Interviewer: A phenylalanine on one helix of the target, the cell division protein SepF from Acholeplasmataceae, lies among hydrophobic side chains of a 93-residue helical minibinder.

The target sequence is: MGFFSKSKQQTTRELPNYQKESITNSFERIIFEHITTDEDEYIMTLAQELLSGNPLVLNFEEQSPDSANKIMAFLSGVIFAVEGQIVQISQKVFLFAREQDFKDGTLKQFIDEYKE

The starting binder is: SIESFTREELARRFERFAASTRRFIAAAKEEGGAEGEAVARRLEAQLAVFHELADIVLRYYENPEEAEAELQRKLQDPVYRYVYGIAQFLMVD

Modelled complex:
Amino acid sequence: MGFFSKSKQQTTRELPNYQKESITNSFERIIFEHITTDEDEYIMTLAQELLSGNPLVLNFEEQSPDSANKIMAFLSGVIFAVEGQIVQISQKVFLFAREQDFKDGTLKQFIDEYKE
Amino acid sequence: SIESFTREELARRFERFAASTRRFIAAAKEEGGAEGEAVARRLEAQLAVFHELADIVLRYYENPEEAEAELQRKLQDPVYRYVYGIAQFLMVD
Repeated sequence: MGFFSKSKQQTTRELPNYQKESITNSFERIIFEHITTDEDEYIMTLAQELLSGNPLVLNFEEQSPDSANKIMAFLSGVIFAVEGQIVQISQKVFLFAREQDFKDGTLKQFIDEYKE
Repeated sequence: SIESFTREELARRFERFAASTRRFIAAAKEEGGAEGEAVARRLEAQLAVFHELADIVLRYYENPEEAEAELQRKLQDPVYRYVYGIAQFLMVD
């Protein structure tokens, strides 16, 4: 079906400008990504966003087990370094966030609404 | 995927997200100040885009070719591409 953009994961991801300008809560900083590639540069971009305070909600539905494991292994190392958490939302969807991004309670609220 | 849901099931998932977002908006307004009002305005703008995309996705159950054409037009805008990621998240079984 064509409801999924064929080039969405391959194009420059653009964040709303509000994430650059002011105090934000962690829920509004969540980056939702449907993963279609495991290229090193893309993985590094995800890590940079995570370290910058943008929680990641990553959907691995279209990834092979090997590709998903590559991305998960890299991001697990980053999460360990910042004492963050990885939370499984569903079988193929995971949330990644730094410890400090959990402090305002908005990520826990999101998780409680959608974890199944 | 959209095939994993009836129209009604998917509409409920979209509405649950909208309701959750409205609670975040209300909380930001209650905190107040310039920062709280700015968060609320940004989330209101995001929710408006989400409603447009949700509406397009739900029309797939009635006219998939029309829905697809409209979706492709909206996804020319990077803000819509970002918010569409939320809709995709909600279409995961």

What surrounds that residue?

Designer: That is target F27, contacted by binder F17, F24 and L43. Nearby, binder F89 rests against the target's strands and another helix. All structures and binding effects here are inferred by computation, not observed in experiments. Each step is compared with the parent, the best design so far.

Interviewer: Should the binder substitution F24→S be avoided?

Designer: Yes, predicted binding drops sharply. F24, on binder helix 1, lies against target F27, T106 and Q109. With serine there is no reliable model of the complex, probably because a small polar group cannot cover that surface.

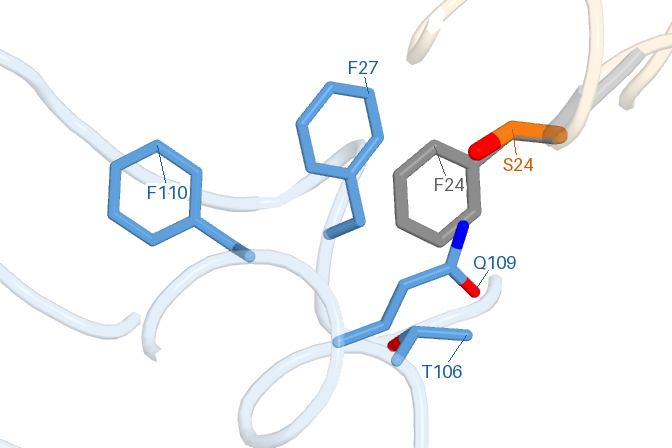
F24→S overlaid on the parent's pose, with the old side chain gray, the new one orange, and target F27, T106, Q109 and F110 blue. Each close-up shows one of several predicted models, with close polar atoms joined by dashes; the description keeps to bonds found in a majority of the models.

Interviewer: Is Q88→I favourable or unfavourable for binding?

Designer: Very unfavourable, by prediction. Q88, on binder helix 4, only grazes target H34 and N59, yet isoleucine leaves the docking uncertain. A branched hydrophobe may suit this polar edge poorly, though such light contacts hardly explain the loss.

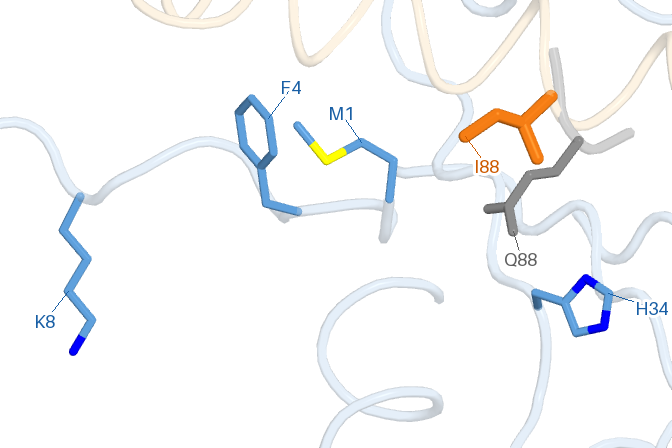
Q88→I with target M1, F4, K8 and H34.

Interviewer: Should V57→P go into affinity maturation?

Designer: No; it is expected to undermine binding severely. Binder V57 has no persistent target contact, but proline probably disrupts helix 2, where it sits, and the variant has no clear placement.

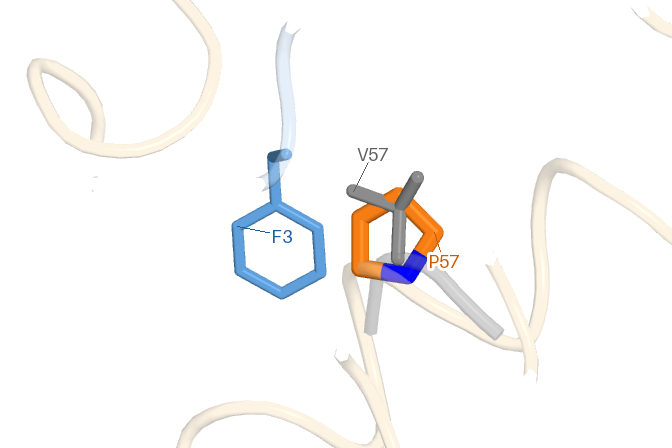
V57→P overlaid on the parent's pose, with target F3.

Interviewer: Tell me plainly whether F24→T helps or harms.

Designer: It harms predicted binding. The ring that met target F27, T106 and Q109 is gone again, and the pose is doubtful. Like serine, threonine seems too small and polar to replace it.

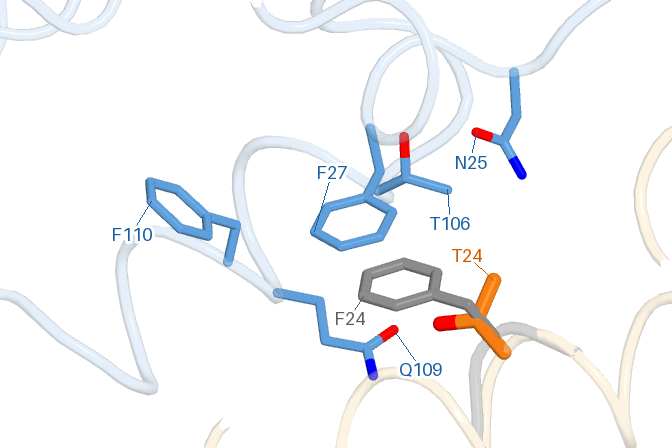
F24→T overlaid on the parent's pose, with target F27, T106, Q109 and F110.

Interviewer: Sort R23→F: stronger binder, weaker binder or no change?

Designer: Weaker, as modelled. R23, on binder helix 1, forms a salt bridge with target E113. Phenylalanine cannot pair with that charge, which may be why no convincing complex emerges.

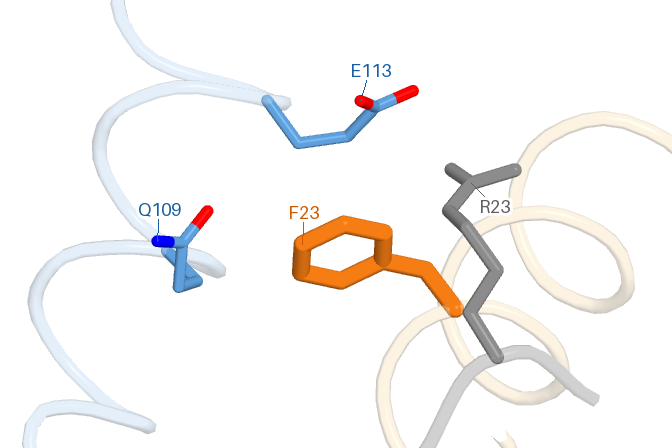
R23→F with target Q109 and E113.

Interviewer: Does Q72→F improve affinity?

Designer: No, computed affinity falls steeply, and the docking is unresolved. Q72, on binder helix 3, makes no lasting contact with the target, so the interface offers no explanation.

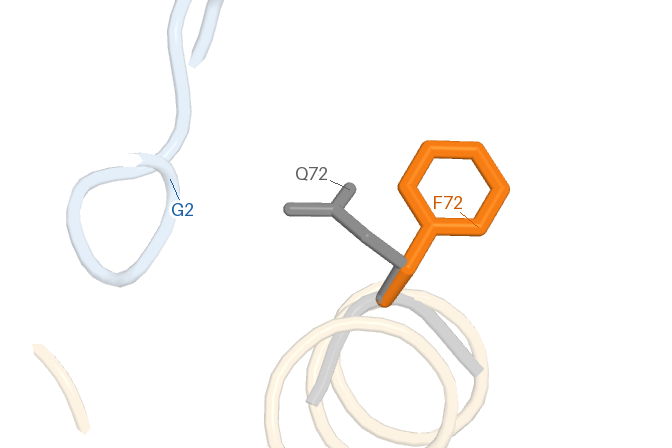
Q72→F overlaid on the parent's pose, with target G2.

Interviewer: Should Y60→T be avoided?

Designer: Yes, modelled binding is far weaker, with no dependable pose. Y60, on binder helix 2, has no regular target partner in this parent. Its ring may support the binder's own fold, and threonine is a poor helix former.

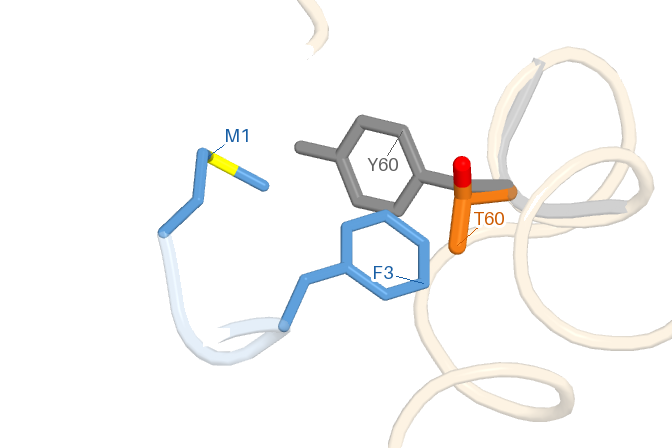
Y60→T overlaid on the parent's pose, with target M1 and F3.

Interviewer: Is R23→W together with L71→I favourable or unfavourable?

Designer: Unfavourable in the prediction, and the placement is uncertain. Tryptophan gives up the salt bridge to target E113, while L71, on binder helix 3, has no stable contact to lose. That echoes R23→F, but either substitution could contribute.

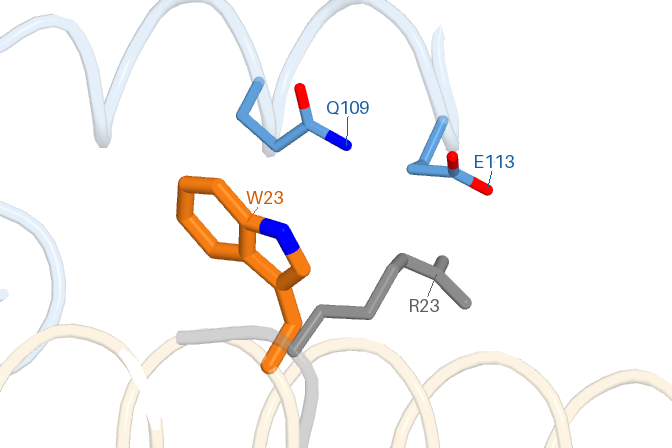
R23→W with target Q109 and E113.

Interviewer: Do Q72→V and M91→A belong in affinity maturation?

Designer: No; together they are predicted to weaken binding. Neither binder Q72 nor M91, on helix 4, consistently touches the target, and the variant docks ambiguously. The contacts do not reveal the cause.

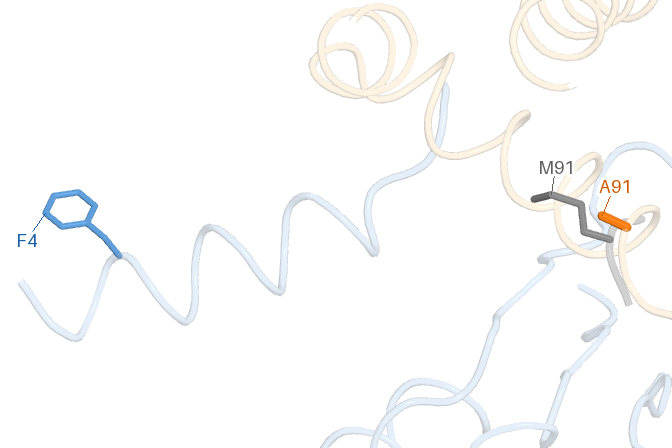
M91→A with target F4.

Interviewer: Does F17→E help or harm?

Designer: It greatly harms expected binding. F17, on binder helix 1, presses against target F27. Glutamate would put a charge against that ring, a likely reason the model finds no trustworthy arrangement.

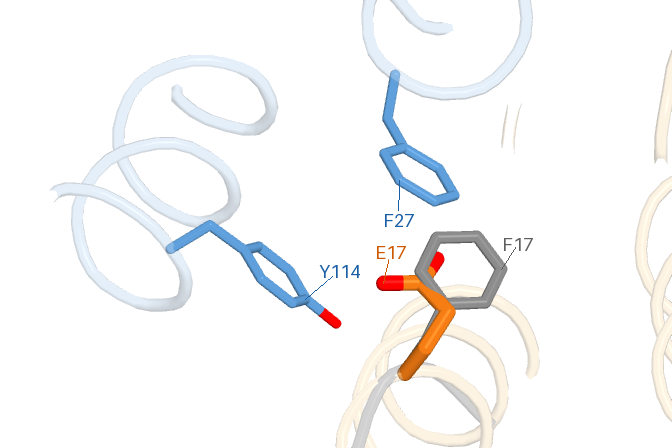
F17→E overlaid on the parent's pose, with target F27 and Y114.

Interviewer: Which bin takes V39→S: stronger, weaker or unchanged?

Designer: Much stronger, by prediction. V39, on binder helix 2, merely brushes target N25 and E28, whereas serine hydrogen-bonds to both. A hydroxyl apparently suits this polar spot better than methyl groups. Binder I2, V57 and Y60 also gain contact with target F4. This becomes the parent.

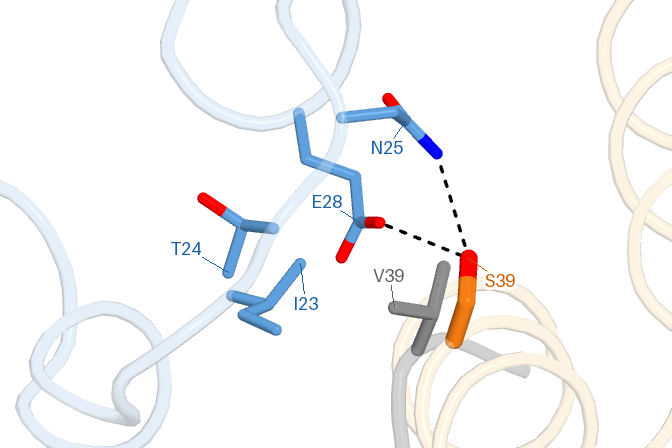
V39→S with target I23, T24, N25 and E28.

Interviewer: Does S20→L with E35→D improve affinity?

Designer: Yes, predicted affinity improves. On binder helix 1, S20 only skims target E113 and Y114, while leucine settles against F110 and E113. On helix 2, binder E35 has no firm partner, and aspartate just reaches target I23.

The binder shifts, losing its contacts with target F4, while its R16 gains a salt bridge to target E113 and its F17 meets target Y114. Leucine plausibly fills a hydrophobic gap, but neither substitution is tested alone. Both carry forward.

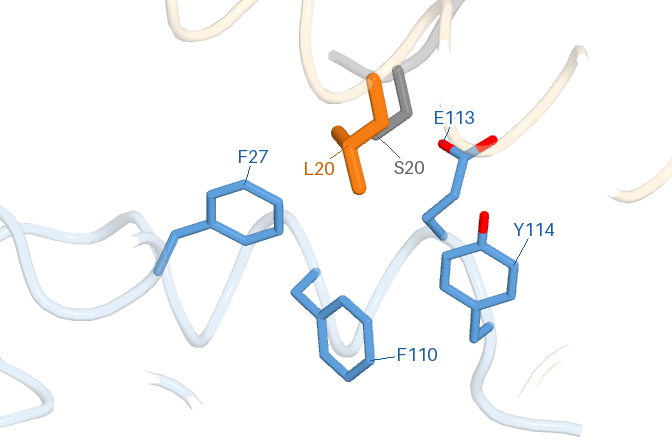
S20→L with target F27, F110, E113 and Y114.

Interviewer: Should Y82→R be avoided?

Designer: No, it boosts computed binding. Y82, on binder helix 4, leans on target I30 and hydrogen-bonds to its backbone, whereas arginine only lightly touches R29, I30 and I31. Elsewhere, binder F17, T21 and F89 gain packing against target F32, F27 and I89, respectively, so the benefit may be indirect. R82 joins the parent.

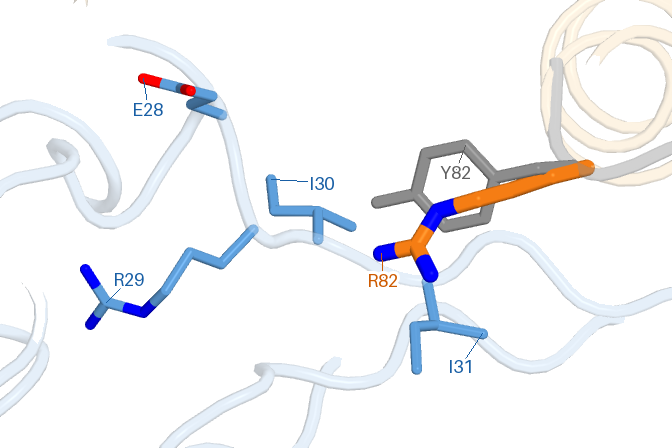
Y82→R with target E28, R29, I30 and I31.

Interviewer: State whether D35→N is favourable or unfavourable.

Designer: Neither; it looks neutral in the model. Both side chains rest against target I23, suggesting that the charge matters little. Binder D93 also loses its close approach to the like-charged target E61, without evident benefit. The parent keeps D35.

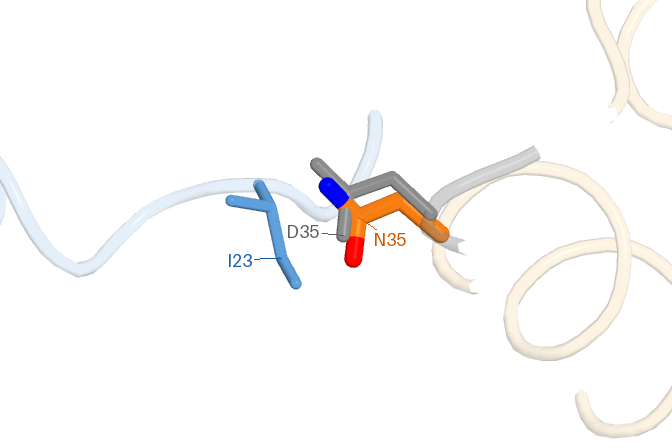
D35→N with target I23.

Interviewer: Should F89→E go into affinity maturation?

Designer: No; predicted binding suffers badly. F89, on binder helix 4, nestles among target F32, V57, I89, V93, F110 and Y114. Glutamate keeps F32 and V57 and hydrogen-bonds to target N59, but loses the rest. Binder F17 also trades target F32 for F110. The new bond probably cannot repay the lost packing and the cost of burying a charge.

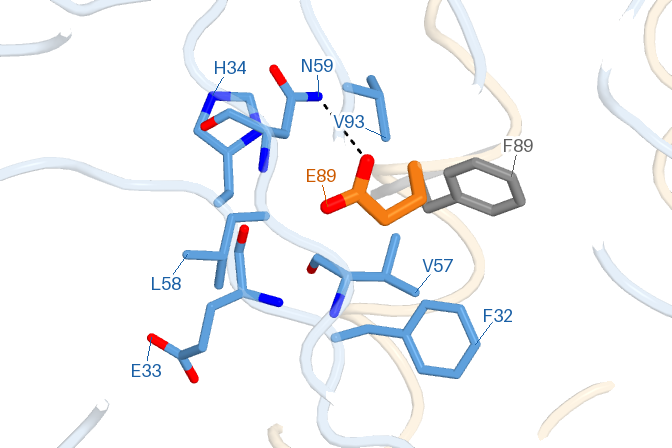
F89→E with target F32, H34, V57, N59 and V93.

Interviewer: Plainly, does S1→R with R16→Q help or harm?

Designer: Neither, really, as computed. At the binder's N-terminus, serine and arginine alike scarcely reach target E61. On helix 1, glutamine loses the salt bridge to target E113 but keeps the backbone hydrogen bond and packing, adding a further hydrogen bond there and contact with target Y114. These may compensate. Neither substitution is kept.

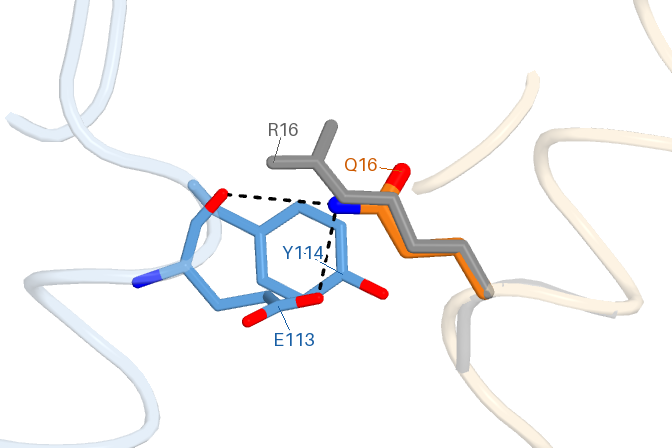
R16→Q with target E113 and Y114.

Interviewer: Sort T21→V with F89→V: stronger, weaker or unchanged?

Designer: Far weaker, the model predicts. Binder position 21, on helix 1, meets target F27 either way, but valine at 89 retains only target V57 and V93. The pose shifts: binder F17 exchanges target F32 for F110, binder L20 and R42 reach target Q109 and I23, and binder R16 and D35 lose packing with target E113 and I23. Losing the ring is the likelier cause, given F89→E, though this step does not isolate it. The parent stands.

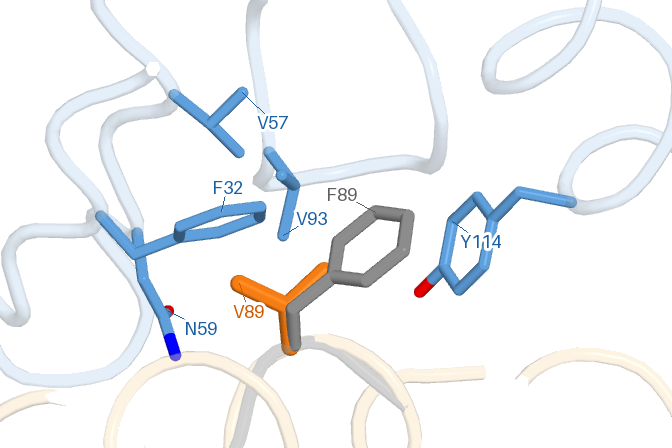
F89→V, with the parent overlaid on the new pose, and target F32, V57, N59, V93 and Y114.

Interviewer: Which design comes out best overall?

Designer: The one carrying S20→L, E35→D, V39→S and Y82→R. It is predicted to bind far better than the start, with a confidently modelled interface.

Its sequence is: SIESFTREELARRFERFAALTRRFIAAAKEEGGADGEASARRLEAQLAVFHELADIVLRYYENPEEAEAELQRKLQDPVYRRVYGIAQFLMVD

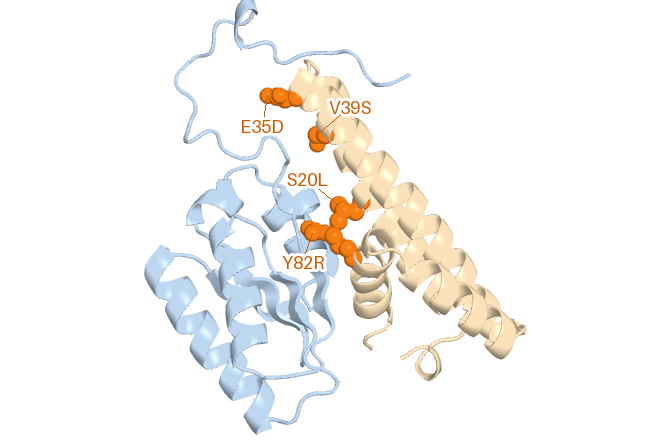
The final complex, with the target pale blue, the binder pale orange and side chains that differ from the start as orange spheres.

Interviewer: What does this target want from a binder?

Designer: The predictions favour large hydrophobic side chains over two adjoining patches. Binder F17, L20, F24 and L43 surround target F27, while binder F89 spans the target's strand surface and its F110 and Y114. Around the rim they favour polar partners: a small hydroxyl at binder 39 and arginine at 42 for target E28, and arginine at binder 23 for target E113. Binder 16 appears to accept arginine or glutamine, and 35 aspartate or asparagine, while 82 does better with arginine than tyrosine.

They argue against small polar residues at binder 24, glutamate at 17 or 89, aromatics at 23, isoleucine at 88 and probably a smaller hydrophobe at 89. Positions with little target contact also need care, since proline at binder 57, threonine at 60 and phenylalanine at 72 each carry a large predicted cost.